The starting design was an antibody Fv that sat across the strands of an archaeal protein translation factor SUI1 homolog, with its heavy chain gathered around an adjoining loop.

Target sequence: MSEICPICGLPKELCVCTKIQREQQVITVSLKKAKWGKYVTVLRGFEGVDIKKIARELKTRLACGGSAKGDMIILQGNHLDRVKKELIRLGIPPENIHMEEY

Starting design: VH: QVHLVQSGAEVKKPGASVKVSCKASGYTFTEEYIHWVRQAPGQRLEWMGWIDPNNGDTRYSQKFQDRVTITRDTSASTAYMELSSLRSEDTAVYYCALPDPEKGHDALDIWGQGTMVTVSS VL: DIVMTQSPDSLAVSLGERATINCKSSQNLQDSRTRVNDLAWYQQKPGQPPKLLFYWAILQASGVPDRFSGSGSGTDFTLTISSLQAEDVAVYYCHQTYSDPETFGGGTKVEIK

Structure prediction before any mutation:
């Protein structure tokens, strides 16, 4: 039976709070501009966590499409303004989030 | 739903020109570059160029630079590819294609049905 | 121009067996900031336009069966069909969108052995 993490509200097996902090993982957030001027927000550095569930939560909270595979989450659109706050809300410590300069 | 509908098959003699149309629907026409790609029978896909329908800027493959002209009519949501000085080796299916405007990648999600251009005497 | 080289040119695989298609680019296709690779895979059956299978090397397009997977980075990329089905008989192409002119691989024809 999965417990719910009291910090982020996710099942313990999805919860990244302790693993990211303990392993000092850096989640990088960067922006990729397509040739025609559309953006995607690229998150990288997830290891050993259920990134598909994290992506589902982010897509819901940011009201956007996106995908996840490997160590990467891609969110459709430019979410640099809000994505850090949403990652923190999911329990990722601010010191483990690196916003790449665009 | 995004759709590309191309003009019908053409038979041309060597030295002639062909102009293929590509009518777009289901999205804001100026939102995406439209690409032209051809494929000779049994051969690989060959990128010819793109047009930015917003301002009409084009980029052509060097192979076709002297003979290809890509244009658009924004009021008709239509792109055109004209290939001049046709040779028998220009016999191919010509496609228009674009990335899904709602995604953020450059891969070609949406393809027209293709226009067969046959160059024979 | 970035040269895209596929191997093998043709591949005969028994039903239910694994098919592996390789694509090599003459230049690095990875964006240094995002580490996204500007490589796509397409399936093409006779008389049809290409169908997008993967974008950014590893991300599955809509409606693509889970037996397909894309992998690789930089200059070396792989499309894998884990258990070949009859409807997978087609020619497969890789495509780079990293720089203009965009270029395609020579194709790999997959047939049932």
């Amino acid at each position: 039976m999965s417990e719910i993490c009291p910090i982020c509200g996710l099942p313990k097996e999805l919860c990244v709070c302790t693993k990211i902090q303990r392993e000092q993982q850096v989640i990088t957030v960067s922006l990729k501009k397509a040739k025609w001027g559309k953006y995607v927000t690229v998150l990288r550095g997830f290891e050993g966590v259920d990134i598909k569930k994290i992506a589902r939560e982010l897509k819901t909270r940011l009201a956007c499409g996106g995908s996840a595979k490997g160590d990467m989450i891609i969110l459709q659109g430019n979410h640099l303004d809000r994505v850090k706050k949403e990652l923190i809300r999911l329990g990722i410590p601010p010191e483990n989030i690196h916003m790449e300069e665009y | 739903q995004v759709h590309l509908v191309q003009s019908g098959a053409e038979v041309k003699k060597p030295g002639a020109s062909v102009k293929v149309s590509c009518k777009a629907s289901g999205y804001t026409f100026t939102e995406e570059y439209i690409h032209w790609v051809r494929q000779a029978p049994g051969q690989r896909l060959e990128w010819m160029g793109w047009i930015d329908p917003n301002n009409g800027d084009t980029r052509y493959s060097q192979k076709f630079q002297d003979r290809v002209t890509i244009t658009r009519d924004t009021s008709a949501s239509t792109a055109y590819m004209e290939l001049s000085s046709l040779r028998s080796e220009d016999t191919a299916v010509y496609y228009c294609a674009l990335p899904d405007p709602e995604k953020g990648h450059d891969a070609l999600d949406i393809w027209g049905q293709g226009t067969m251009v046959t160059v024979s005497s | 121009d970035i040269v895209m080289t596929q191997s093998p040119d043709s591949l005969a695989v028994s039903l239910g067996e694994r098919a592996t298609i390789n694509c090599k680019s003459s230049q690095n296709l990875q964006d240094s900031r995002t580490r996204v690779n500007d490589l796509a895979w397409y399936q093409q059956k006779p008389g049809q336009p290409p169908k997008l299978l993967f974008y950014w090397a590893i991300l599955q397009a809509s409606g693509v069966p889970d037996r397909f997977s894309g992998s690789g980075s930089g200059t070396d990329f792989t499309l894998t069909i884990s258990s070949l089905q009859a409807e997978d008989v087609a020619v497969y192409y890789c495509h780079q969108t990293y720089s203009d002119p965009e270029t395609f691989g020579g194709g790999t024809k997959v047939e049932i052995k």

With each chain numbered sequentially, the heavy chain mainly met target K35 and W36. The light chain covered target V40, V42, M72 and I74 and formed salt bridges with target K32 and K35. All structures here were modeled, and the effects on binding were estimated from them without any experiment. Each candidate was built on the best design so far, called the template.

The first candidate was light T97E/E102Y. Light T97 had grazed target K35, while light E102 formed a salt bridge with it. The pair was predicted to be harmful. No reliable pose emerged, so the loss of the acid at light 102 was only a possible explanation.

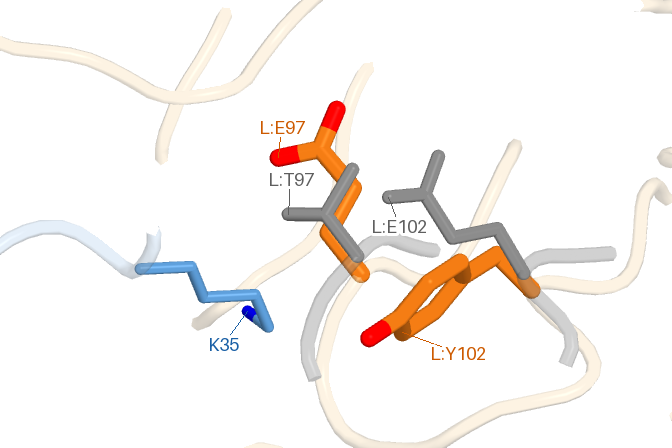
Light T97E/E102Y beside target K35, with old side chains in gray, new ones in orange and target residues in blue. These views use one predicted model apiece and draw its polar contacts as dashes; some don't hold up in repeat predictions, and the text doesn't count them.

Next, heavy P101L was paired with light V36I. The proline had brushed target K38, and the valine rested on target K32 and V42. Predicted affinity increased, making this the template. The backbone of heavy L101 hydrogen-bonded to target Q76, and light I36 added target I74 to the valine's contacts. Either the new bond or the fuller hydrophobic packing could have accounted for the gain.

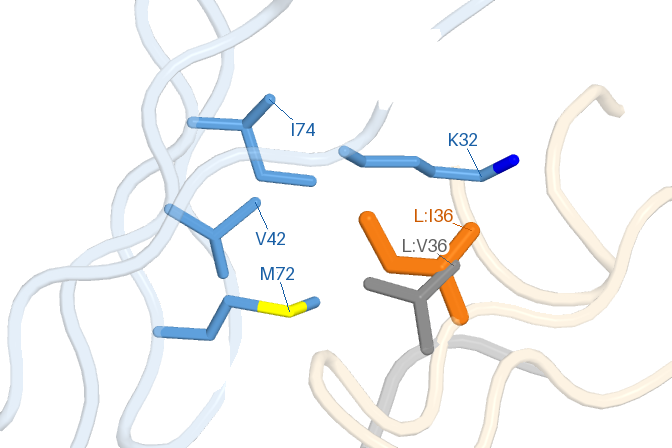
Light V36I with target K32, V42, M72 and I74.

Heavy G104Y came with light T97V. The glycine had only skimmed target A34, V40 and Q76, and in this template the threonine's backbone hydrogen-bonded to target K35. These changes were expected to help, and both were kept. Heavy Y104 lay against target W36, K38, V40 and Q76, while light V97 hardly met the target. The ring plausibly filled space that glycine had left empty, although it was not tested alone.

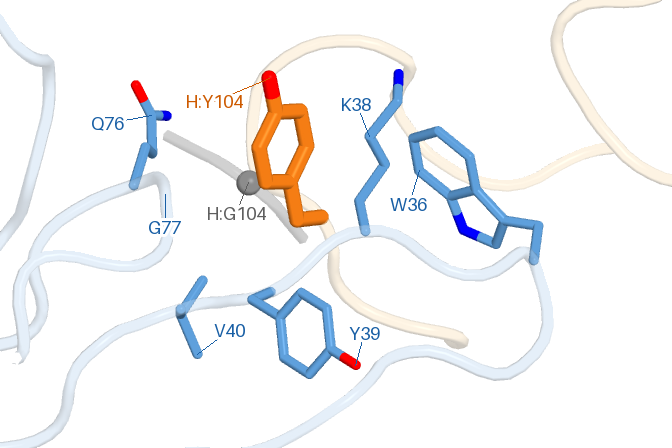
Heavy G104Y among target W36, K38, V40 and Q76.

Light D38S/W56V replaced an aspartate that paired with target K32 and a tryptophan that covered target K32, V40 and I74. Predicted affinity decreased sharply, and the template stood. The candidate had no trustworthy pose, but giving up a salt bridge and a broad aromatic surface together was a likely cause.

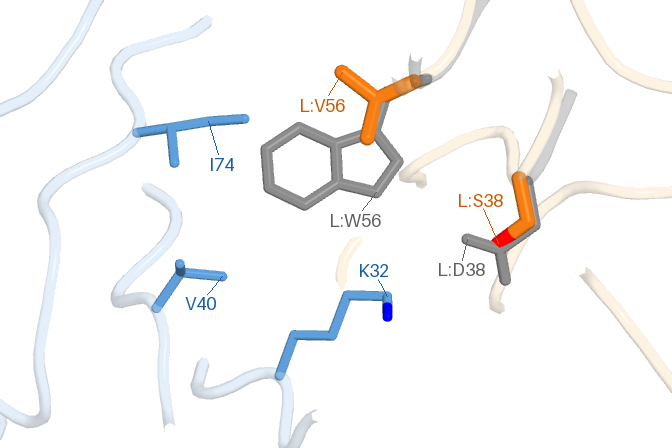
Light D38S/W56V near target K32, V40 and I74.

In light D31E/L59N, the original aspartate had just reached target K32, and the leucine leaned on target K69. The combination was expected to hurt badly. Light E31 gained a salt bridge to target K32, but light N59 made only glancing contacts, and heavy D106 lost its hold on target A34 and K35. Those losses may have outweighed the new charge pair.

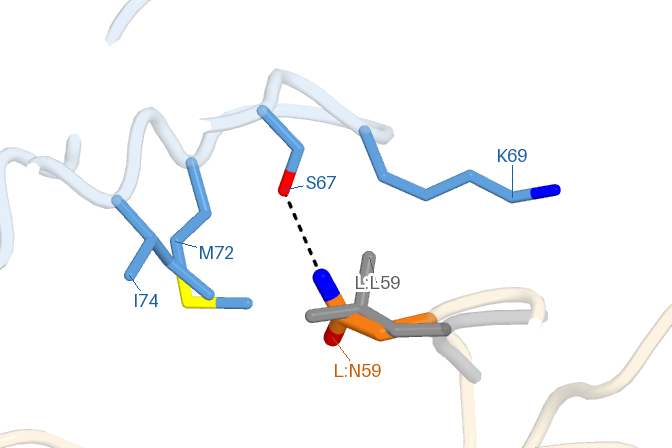
Light L59N with target S67, K69, M72 and I74.

Heavy D100N and light D31I altered two aspartates that had faint contacts with target W36 and K32, respectively. Together they were predicted to be very harmful. No dependable pose was found, and the sparse original contacts did not explain so large an effect.

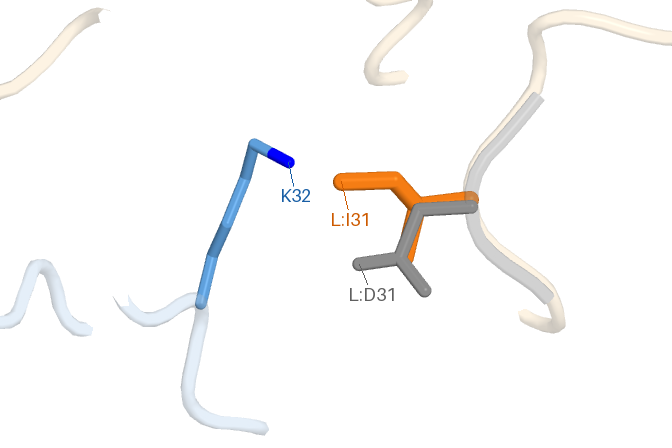
Light D31I beside target K32, laid onto the template's pose.

Another candidate joined heavy E32K to light I36A. The glutamate had pressed against target W36 and hydrogen-bonded to it, while the isoleucine by now touched target K32, V42 and M72. A large decrease in predicted affinity followed. Heavy K32 still met target W36, without the bond, and light A36 retained only target K32. Backbone bonds to target R44 and K69 also vanished. Alanine may have been too small for the hydrophobic patch, and an added lysine may have suited this basic surface poorly.

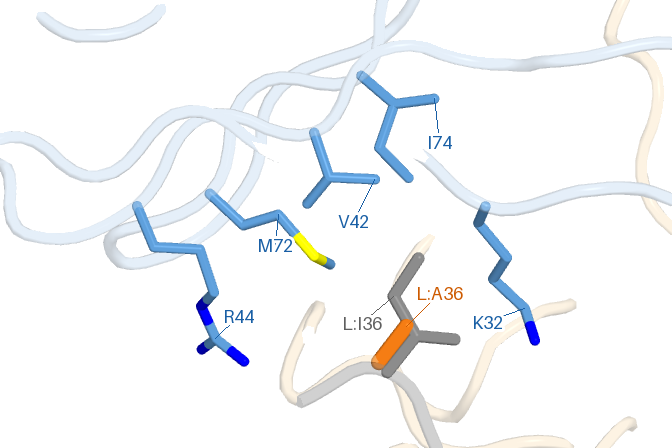
Light I36A with target K32, V42, R44, M72 and I74.

Heavy E32T/E102N changed that same glutamate on target W36, along with one whose backbone bonded to target Q76. This was predicted to be very helpful and became the template. Heavy T32 stayed against target W36 without a hydrogen bond, and heavy N102 kept the bond to target Q76. Target W36 also gained packing from heavy L101 and a bond from the backbone of heavy H105. A closer fit around the tryptophan seemed the likely benefit, though neither change could be credited separately.

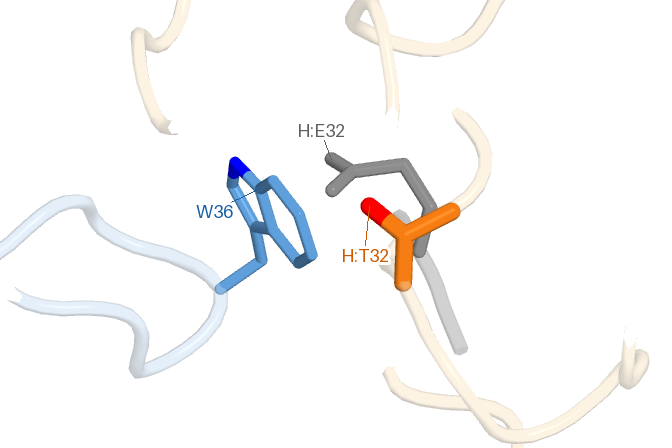
Heavy E32T beside target W36.

Light T34L/E102Y followed. The threonine had sat on target K32 and V42, with a backbone bond to target R44, and the glutamate paired with target K35. The changes were expected to hurt considerably. Light L34 kept those contacts and added target S30 and L31, but light Y102 merely rested on target K35, and light D100 lost its salt bridge too. Although heavy D106 gained one, the lysine appeared better served by the light chain's acids. The bulkier leucine may also have contributed.

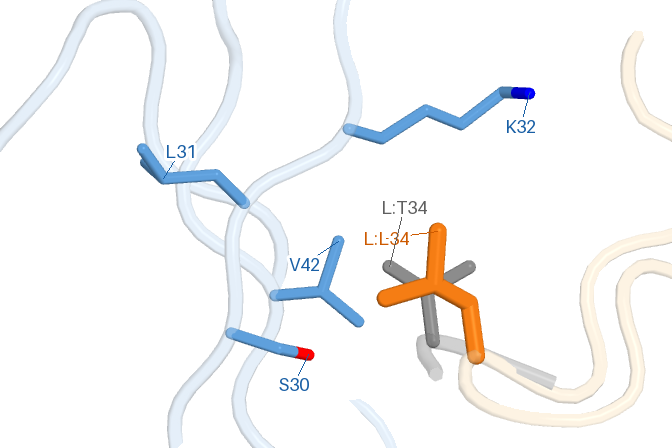
Light T34L with target S30, L31, K32 and V42.

Heavy Y104L/D106E replaced the tyrosine spanning target W36, K38, V40 and Q76 and the aspartate holding target A34 and K35. Predicted affinity decreased steeply. Leucine reached the same residues as tyrosine, and glutamate kept the bond to the target K35 backbone but lost target A34. Heavy L101 and H105 also let go of target W36, suggesting that the loop's fit depended on the shape of one or both side chains.

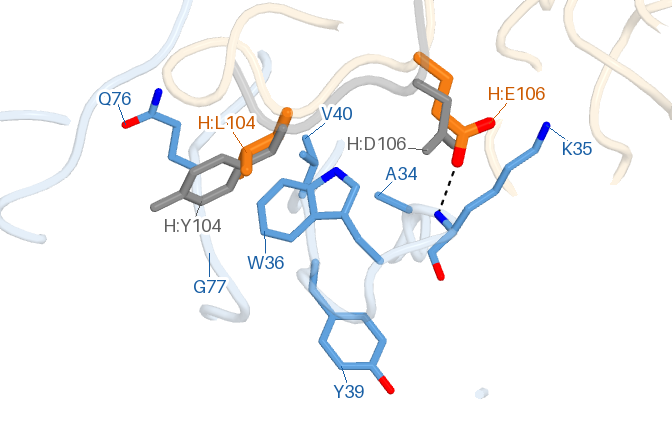
Heavy Y104L/D106E near target A34, K35, W36, V40 and Q76.

Heavy K103H was tried with light I36T. The lysine had lain at the fringe of target V40 and Q76, and the isoleucine against target K32, V42 and M72. The pair was predicted to be harmful. Histidine remained peripheral, while threonine hydrogen-bonded to target K32 but lost target M72. A polar contact was perhaps a poor trade for hydrophobic coverage.

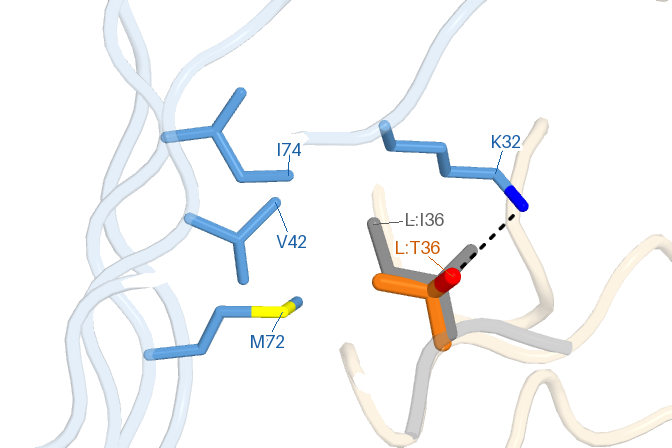
Light I36T with target K32, V42, M72 and I74.

Light T34R/R35F changed neighbors whose backbones both bonded to target R44. The threonine had also covered target K32 and V42, and the arginine lay against target R44 despite their like charges. This candidate was expected to hurt a great deal. Light F35 kept the arginine's contacts without the repulsion, but light R34 met target L31, K32 and Y102 and gave up target V42 and R44. That rearrangement probably cost more than the charge relief returned.

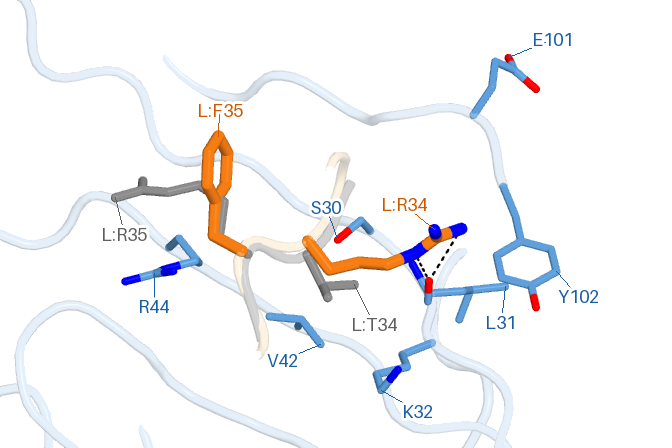
Light T34R/R35F among target L31, K32, V42, R44 and Y102.

In heavy D100N/Y104I, the aspartate had grazed target W36, and the tyrosine spanned target W36, K38, V40 and Q76. The changes were predicted to be strongly harmful. Heavy N100 made no lasting contact, heavy I104 kept only target V40, and heavy L101 came off target W36. Isoleucine apparently lacked the ring's reach, though the asparagine could have shared the blame.

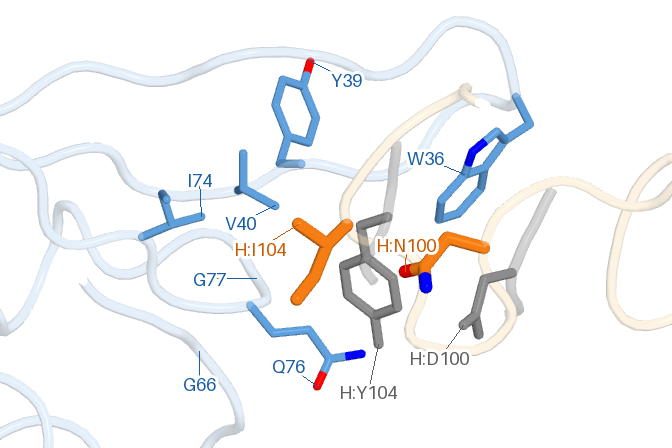
Heavy D100N/Y104I near target W36, V40, I74 and Q76.

Light R35N/I58V involved residues that lay against target R44 and K69, respectively, each adding a bond from its backbone. The pair was predicted to be harmless but offered no clear gain, so the template stayed. Both new side chains kept their partners, while those backbone bonds and the one from light T34 disappeared. The bonds may have been dispensable, or removing the repulsion with target R44 may have offset their loss.

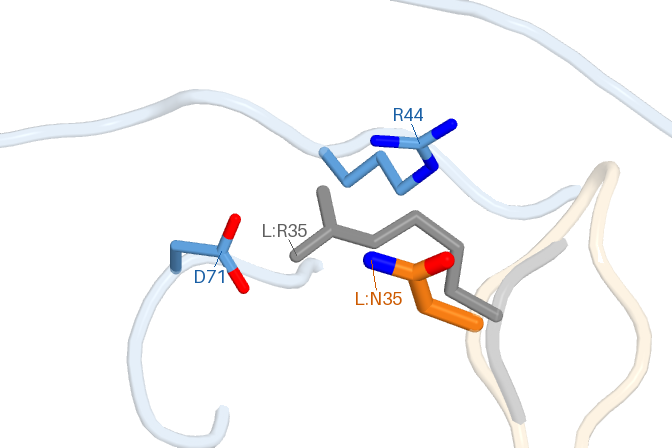
Light R35N beside target R44 and D71.

Heavy Y104L was also combined with light I36P, replacing the ring on target W36, K38, V40 and Q76 and the isoleucine on target K32, V42 and M72. Predicted affinity decreased greatly. The pose shifted, leaving heavy L104 on target I74 and Q76 and light P36 without target M72. Heavy T32 lost target W36, and heavy Y33 lost target K35. The missing ring, proline's constrained backbone or both may have unseated the antibody.

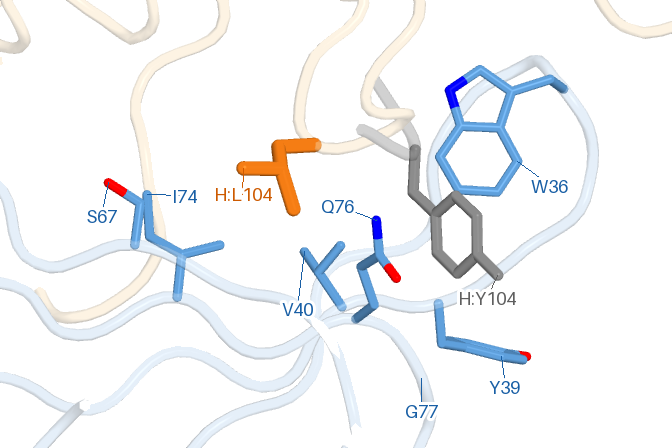
Heavy Y104L with target W36, V40, I74 and Q76.

The best design overall carried heavy E32T/P101L/E102N/G104Y and light V36I/T97V, and its predicted affinity was far above that of the start. Its interface was modeled with confidence.

Final design: VH: QVHLVQSGAEVKKPGASVKVSCKASGYTFTETYIHWVRQAPGQRLEWMGWIDPNNGDTRYSQKFQDRVTITRDTSASTAYMELSSLRSEDTAVYYCALPDLNKYHDALDIWGQGTMVTVSS VL: DIVMTQSPDSLAVSLGERATINCKSSQNLQDSRTRINDLAWYQQKPGQPPKLLFYWAILQASGVPDRFSGSGSGTDFTLTISSLQAEDVAVYYCHQVYSDPETFGGGTKVEIK

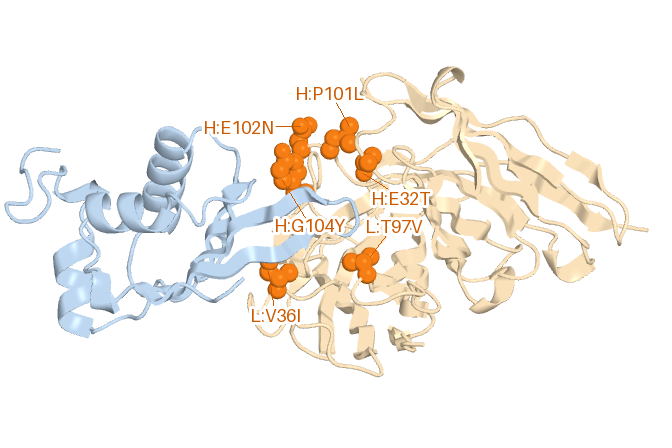
The whole final complex, with the target in pale blue, the binder in pale orange and side chains that differ from the start as orange spheres.

The predictions favored a binder that enclosed target W36, using heavy T32, Y33, P99 and L101 and the backbone of heavy H105. They preferred a broad aromatic side chain at heavy 104, reaching on to target V40 and Q76, with the short heavy D106 beside target A34 and K35. In the light chain, they favored acids facing the lysines: light D38 for target K32, and light D100 and E102 for target K35. The target's strands were best covered by a compact light T34, a hydrophobic light I36 and an aromatic light W56, while light 35 and 58 tolerated the substitutions tried.

Because changes came in pairs, each single-position preference remained an inference. With that caution, the predictions argued against aliphatic replacements for heavy Y104, small, polar or proline residues at light 36, bulky ones at light 34, and removal of the acids paired with the target's lysines. They also favored leaving heavy D100 and light D31 alone despite their faint contacts, and avoiding new contacts that loosened the fit around target K35 and W36.